Engineer: The target is alkylmercury lyase from Amycolatopsis: MTTRTDRTAAVRIAWAATKLTRAGRHPIAIGRLAATVGMDPAEAHRLMDLMGFVIRDGLVVMDRASRPGPGGRAGSDLFRVDLFLLAVATGEPVHADSVCPATGARVRVHFTRAHVLSVDPPHAVVAASRLPGVDLTLGQEYVEALVCTQFFASKEAAAGWLLENIDGRVLSVPDYLAHTRRMVAALEAWPTI

The starting binder is: MSKKKKKRKKLLKKLRKAHDKFLDALLEILQSSSVSDETKWATLEFLFKIDDKYIAISWNISN

The predicted pose of the binder on its target:
């Protein structure tokens, strides 16, 4: 049974992992992660295991047959952060280039922390599994919420996915950026989290 | 744009405005030195939940 203390620590660990990935510190060493959050390495290891991460030779890796995530990289076991979280957390502009899973159409989106600069095709949407919340259990759902978002060429293109993903959400690109900004603002508003 | 679509757009605008104000109040609670960590954690949990529901309702009104 996941406790409230475990959920708090898991959020802190996931946020620290996000910051380390942003700083180019990958693969992430479990000892560095623990030091970043001020936590005993054995406890950080236990929580990362509960969150569904694979720890290999003291490194956090993602390359498992049972846990392929969107945006996983061939030949790399690196944990990857949602591009919107990265843009909001770092302030660096992001240019996302992907293929709509339903139609095969190329989807290109350019945004900053504050603004969506371009969306092509103009009605492309973001499909997201549920973001990690404070009441989510540790495990696969939490890891999937931290992987890259999917783009569909239109809301119609995403409809099949949404029916198959009961907890999923579909948003316009500007609405997803606004959502991401609200979540980061909440995490930053409580700096000792 | 049809009358029904214009009405839904106005409802969404009102909902977004109320949601933004509510979230601002929750953020103030998270920032306050006079609020316990236990209460701040509950506030954060609630903030994530209410934003998720806001997104779901907004999608349904739009579609």

Analyst: All structures and changes in binding described here are predictions, not measurements.

Engineer: What do Leu23→Pro, Leu27→Tyr and Asn63→His do to the binder?

Analyst: Predicted binding is greatly reduced, and no reliable complex emerges. The first-helix leucines lay against the target's Arg182, Ala185 and Ala186, while Asn63 hydrogen-bonded to its Lys155. Proline may disrupt the helix, though any of the three could contribute.

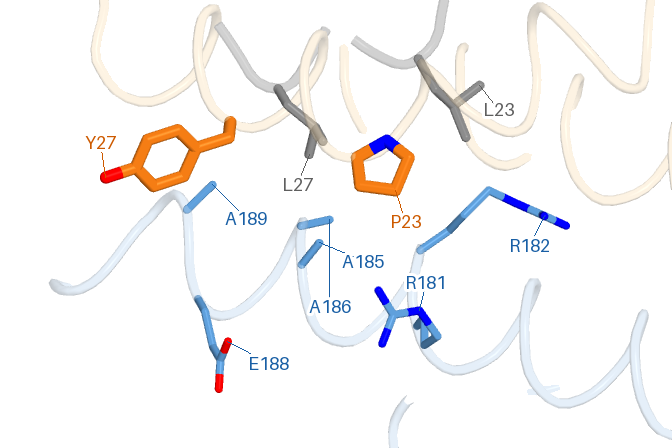
Leu23→Pro and Leu27→Tyr overlaid on the parent pose, with old side chains gray, new ones orange, and target residues including Arg182 and Ala186 blue. The close-ups each come from a single predicted structure, whose polar contacts are dashed; some don't hold up in repeat predictions, and the text doesn't count them.

Engineer: And His19→Trp, Trp59→Met and Ser62→Asp?

Analyst: This mutant is predicted to bind far worse, with its placement uncertain. His19 and Ser62 only grazed the target, but Trp59 covered its Lys155, Leu162 and Val170. Losing that broad ring is a plausible cause.

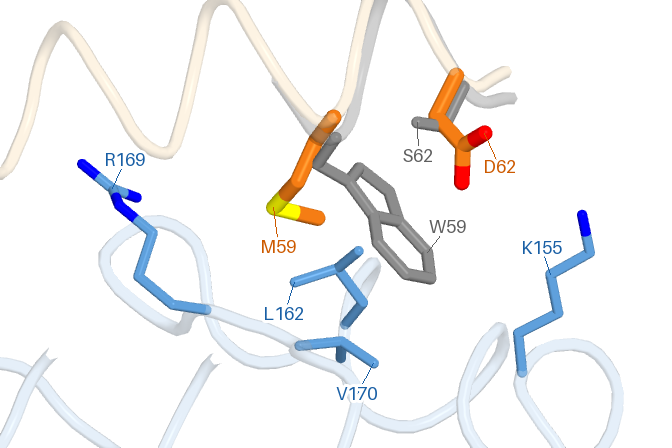
Trp59→Met and Ser62→Asp overlaid near the target's Lys155, Leu162 and Val170.

Engineer: What about Asp37→Glu with Ile55→Val, in the second helix?

Analyst: Predicted binding is improved, so this becomes the parent sequence. Glu37 still meets the target's Trp190, and Val55 keeps its Leu171 and His179 while leaving Arg169. The binder's Leu27, Trp41 and Leu44 gain contacts with the target's Ala189, Arg12 and Leu187, respectively. The helices may settle more snugly, but neither mutation can be credited alone.

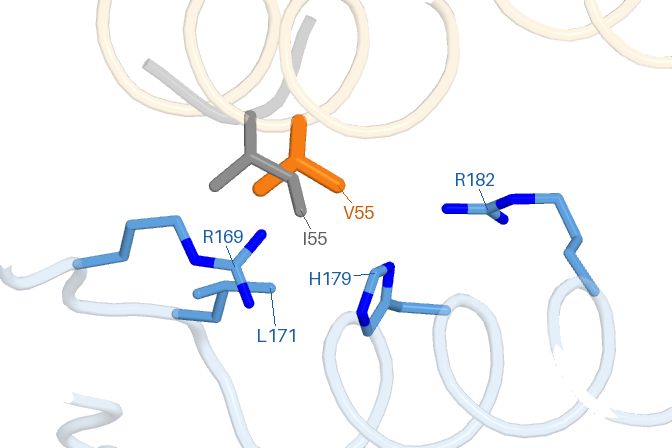
Ile55→Val beside the target's Arg169, Leu171 and His179.

Engineer: How do Thr43→Ala, Ala56→Lys and Ser62→Lys fare?

Analyst: Together they are predicted to be very damaging, and the binder finds no dependable position. None of these second-helix residues touched the target consistently in the parent sequence, so contacts don't explain it.

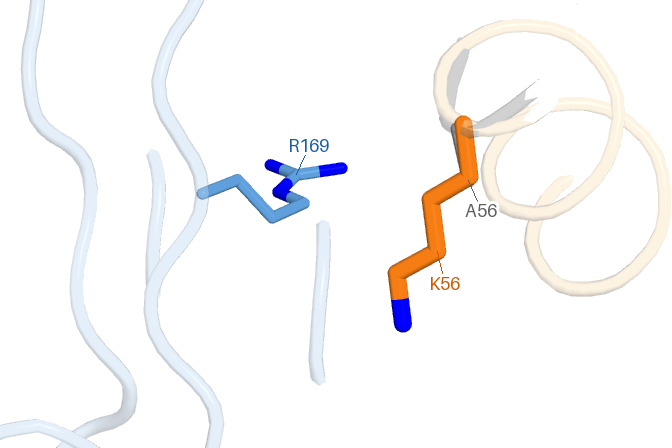
Ala56→Lys overlaid near the target's Arg169.

Engineer: Suppose Ala56→Lys is paired with His19→Thr?

Analyst: Predicted binding is much weaker, again without a trustworthy structure. His19, in the first helix, only brushed the target's Arg182. Threonine favors helices less, but the cause is unclear.

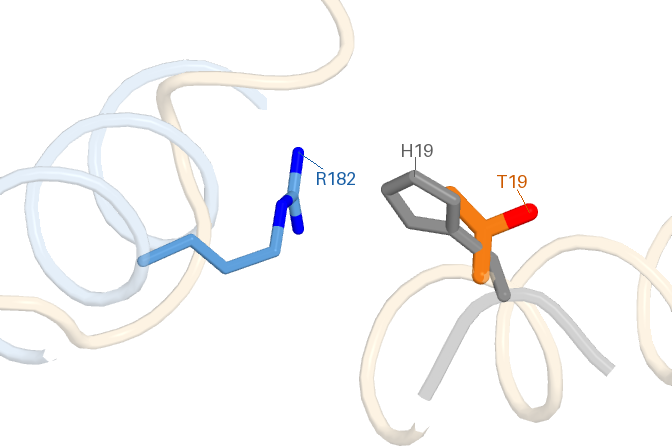
His19→Thr overlaid near the target's Arg182.

Engineer: What happens with Lys7→Ile, Trp41→Ala and Asp52→Tyr?

Analyst: The set is predicted to be very harmful. Position 7 stays clear of the interface. Trp41 spanned the target's Thr8, Val11, Arg12, Trp190 and Ile193, whereas alanine reaches only Trp190. Tyr52 gives up a salt bridge to the target's Arg169, instead resting against it and hydrogen-bonding to the backbone of Asp167. The new contacts apparently cannot offset the losses.

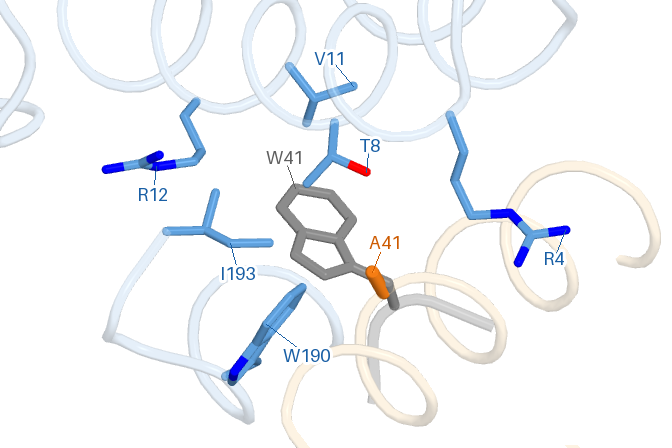
Trp41→Ala among the target's Thr8, Val11, Arg12, Trp190 and Ile193.

Engineer: And Leu47→Val, Tyr54→Trp and Asn63→Trp?

Analyst: Predicted binding drops sharply, leaving the arrangement unresolved. In the parent sequence, Leu47 touches the target's Ala186, Tyr54 leans on its Arg182, and Asn63 hydrogen-bonds to its Lys155. Valine may fall short, and the tryptophans may be too bulky.

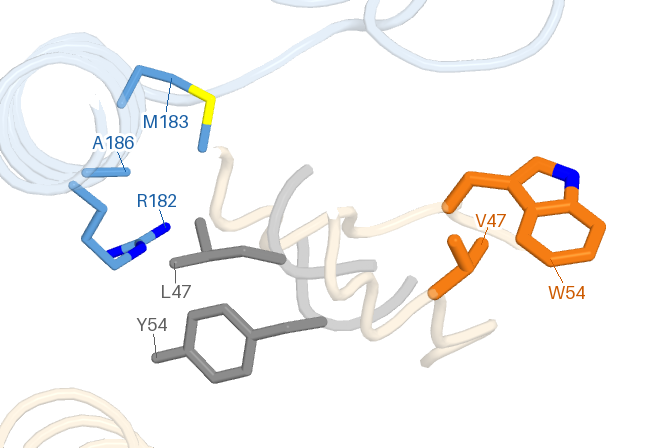
Leu47→Val and Tyr54→Trp overlaid near the target's Arg182 and Ala186.

Engineer: Consider Lys40→Leu with Val55→Tyr.

Analyst: That pair is predicted to bind far worse, with no convincing pose. Lys40 lay along the target's Trp190, and Val55 fitted against its Leu171 and His179. Leucine lacks lysine's reach and charge, while tyrosine could crowd a spot where smaller isoleucine and valine both fit.

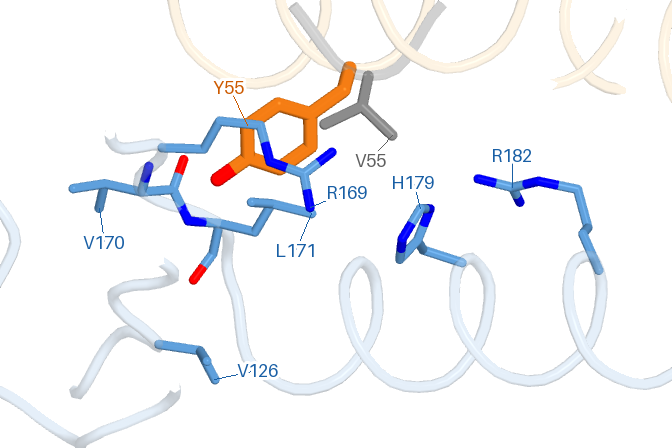
Val55→Tyr overlaid near the target's Leu171 and His179.

Engineer: What comes of Leu27→Phe and Asn63→Val?

Analyst: Predicted binding is substantially weaker. Phe27 retains the target's Ala185 and Ala186 but loses Ala189. Val63, at the binder's tip, cannot form asparagine's side-chain hydrogen bond to the target's Lys155, although the backbone of binder Ser62 picks one up. The binder's Trp41, Leu44 and Trp59 also shed contacts, suggesting a looser fit overall.

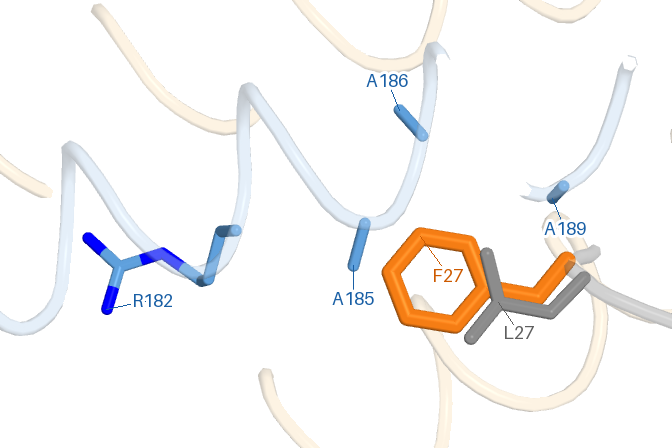
Leu27→Phe against the target's Ala185, Ala186 and Ala189.

Engineer: How about Leu23→Gln, Gln31→Asn and Tyr54→Glu?

Analyst: These are predicted to be highly damaging, and the docking is uncertain. Leu23 and Tyr54 both pressed against the target's Arg182, while Gln31 reached its Ala189. Arginine has a greasy stem and a flat head, which may suit leucine and an aromatic ring better than these polar replacements.

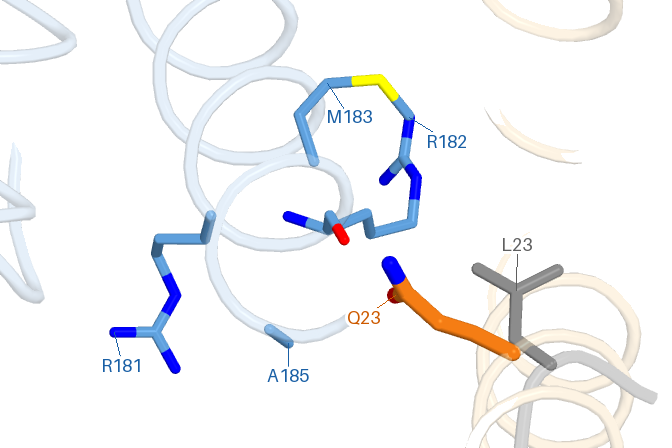
Leu23→Gln overlaid near the target's Arg182 and Ala185.

Engineer: What of Gln31→Arg, Ala56→Lys and Ser62→Lys?

Analyst: Predicted binding is stronger, and this mutant becomes the parent sequence. Arg31, ending the first helix, keeps the contact with the target's Ala189. Two previously unengaged positions join in: Lys56 lies against the target's Arg169, and Lys62 forms a salt bridge with its Asp175. Both lysines also appeared in the poorly faring Thr43→Ala mutant, so their value seems to depend on the accompanying changes.

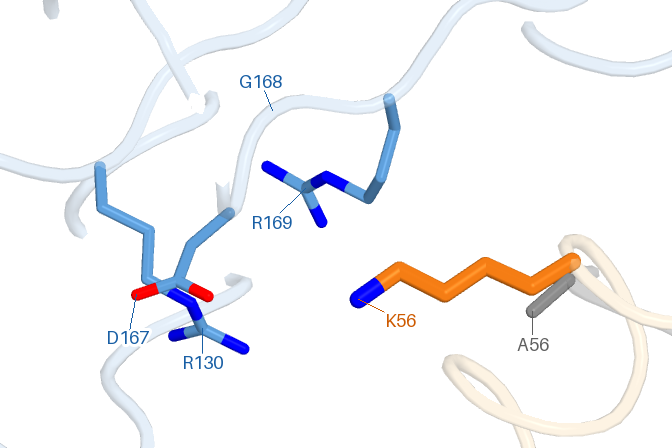
Ala56→Lys beside the target's Asp167 and Arg169.

Engineer: Then Leu30→Ile, Asp51→Glu and Tyr54→Arg?

Analyst: Predicted binding is heavily reduced, with no credible complex. Leu30 nestled among the target's Ala186, Ala189 and Trp190. Asp51 hydrogen-bonded to its His179 and formed a salt bridge with its Arg182. Longer glutamate might upset that geometry, and arginine replacing Tyr54 could repel the same Arg182.

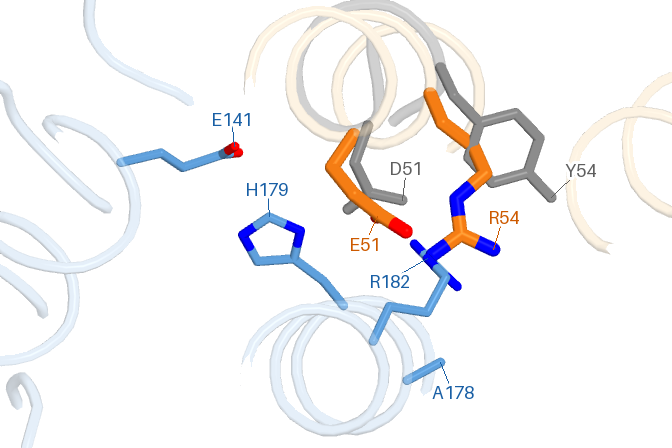
Asp51→Glu and Tyr54→Arg overlaid near the target's His179 and Arg182.

Engineer: What do Lys40→Val, Glu45→Ile and Phe48→Leu give?

Analyst: They are predicted to be strongly harmful, and the pose is doubtful. Phe48 sat against the target's Tyr142, Met183 and Leu187, a hydrophobic patch that leucine may underfill. Lys40 contacted the target's Trp190, while Glu45 just skimmed its Leu138. Two beta-branched replacements might also weaken the second helix.

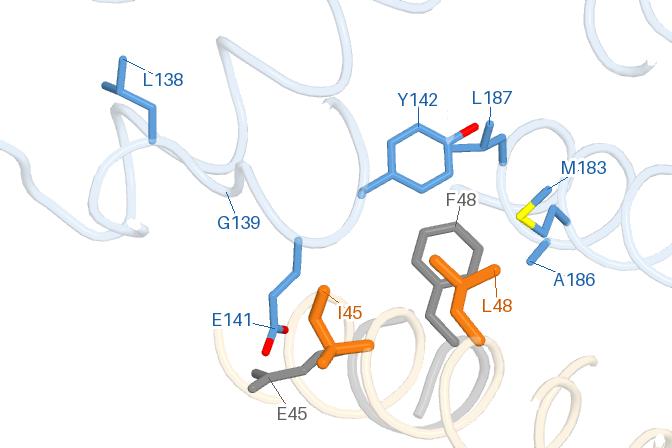
Phe48→Leu and Glu45→Ile near the target's Leu138, Tyr142, Met183 and Leu187.

Engineer: And Arg31→Gln with Trp41→Ser?

Analyst: This mutant is predicted to bind worse. Gln31 touches the target's Ala189 just as arginine did. Ser41 hydrogen-bonds to the target's Thr8 and still meets its Trp190, but loses Val11, Arg12 and Ile193. Despite new contacts nearby, including some with the target's Arg4, both this and the Trp41→Ala mutant suggest that the site needs a large side chain.

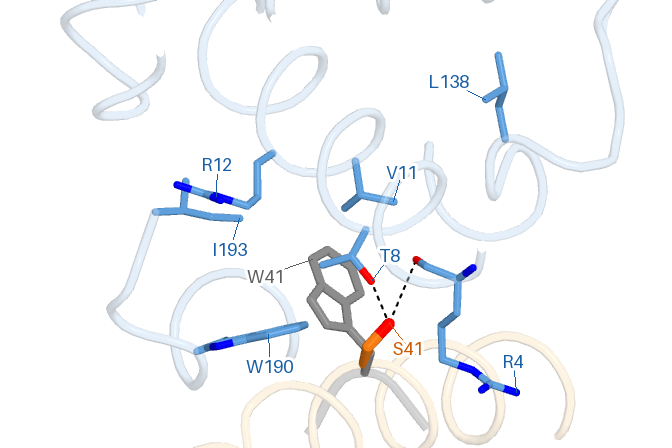
Trp41→Ser among the target's Thr8, Val11, Trp190 and Ile193.

Engineer: What about Tyr54→Gln and Trp59→Gln?

Analyst: Predicted binding is far weaker, and the binder cannot be placed reliably. Tyr54 rested on the target's Arg182, and Trp59 on its Lys155, Val170 and Leu171. Glutamine probably offers too little flat, nonpolar surface to replace these rings.

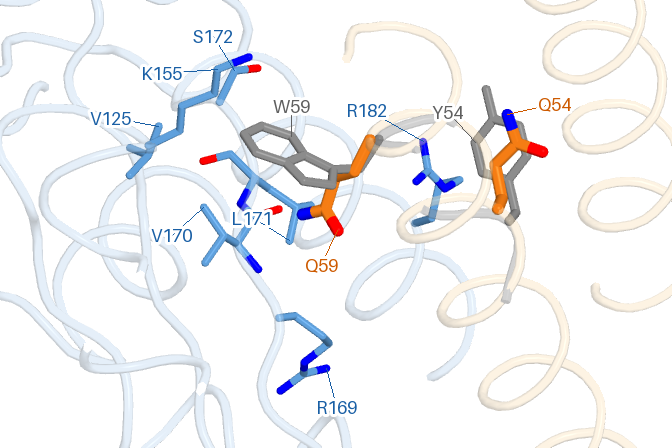
Tyr54→Gln and Trp59→Gln overlaid near the target's Lys155, Val170, Leu171 and Arg182.

Engineer: How do Asp52→Asn and Asn63→Ile compare?

Analyst: The pair is predicted to be severely damaging, with no settled binding mode. Neutral asparagine cannot keep Asp52's salt bridge to the target's Arg169, and isoleucine's side chain cannot hydrogen-bond to its Lys155. Either loss could matter.

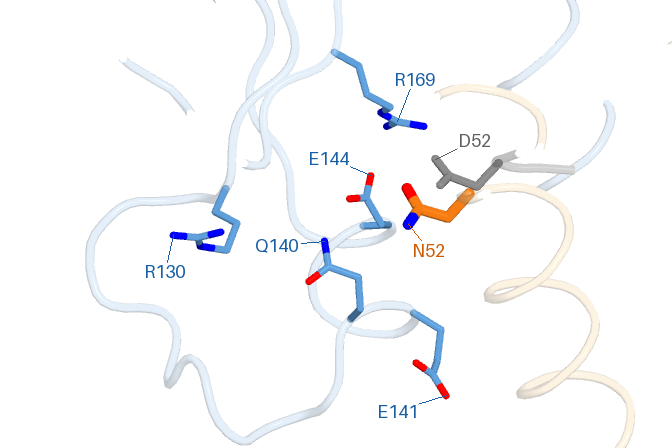
Asp52→Asn near the target's Glu141 and Arg169.

Engineer: And Leu30→Gln, Lys40→Asn and Glu45→Pro?

Analyst: Predicted binding is greatly reduced, and the modelled complex is unreliable. Leu30 and Lys40 both bordered the target's Trp190, which the replacements may cover poorly. Glu45 made little contact, but proline there would probably kink the second helix.

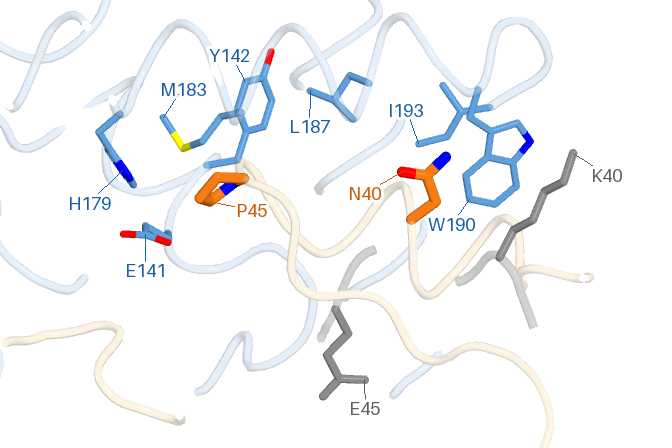
Lys40→Asn and Glu45→Pro overlaid near the target's Tyr142, Leu187 and Trp190.

Engineer: Which design comes out best overall?

Analyst: The one combining Gln31→Arg, Asp37→Glu, Ile55→Val, Ala56→Lys and Ser62→Lys. It is predicted to bind far better than the start, with a confidently modelled interface: MSKKKKKRKKLLKKLRKAHDKFLDALLEILRSSSVSEETKWATLEFLFKIDDKYVKISWNIKN

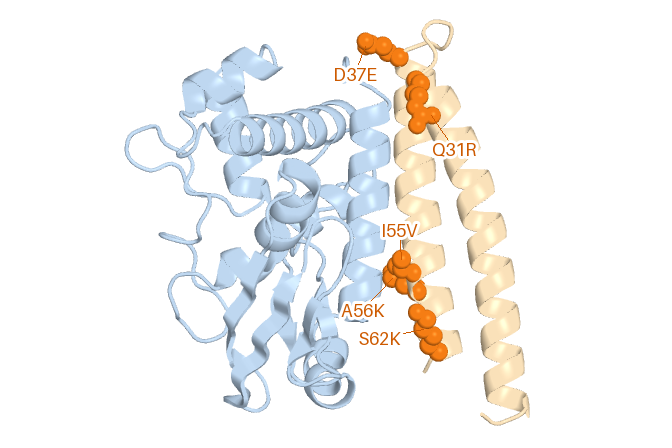
The whole final complex, with the target pale blue, the binder pale orange, and side chains changed from the start as orange spheres.

Engineer: So what does this target want from a binder?

Analyst: The predictions favor two helices presenting nonpolar side chains to the target's helix from Arg182 to Trp190, with binder leucines at 23, 27, 30, 44 and 47. They favor aromatics along the second helix: Trp41 between the target's Val11 and Trp190, Phe48 on its Tyr142 and Met183, Tyr54 on its Arg182, and Trp59 on its Val170 and Leu171. Compact valine suits binder position 55, and long, charged side chains fit at 31, 37, 40 and 56.

The favored polar links join binder Asp51 to target His179 and Arg182, Asp52 to Arg169, Lys62 to Asp175, and Asn63 to Lys155. The predictions argue against shrinking the aromatics, enlarging positions 27 or 55, removing those polar partners, or putting proline in a helix. Because the mutations all come in groups, these preferences remain inferences.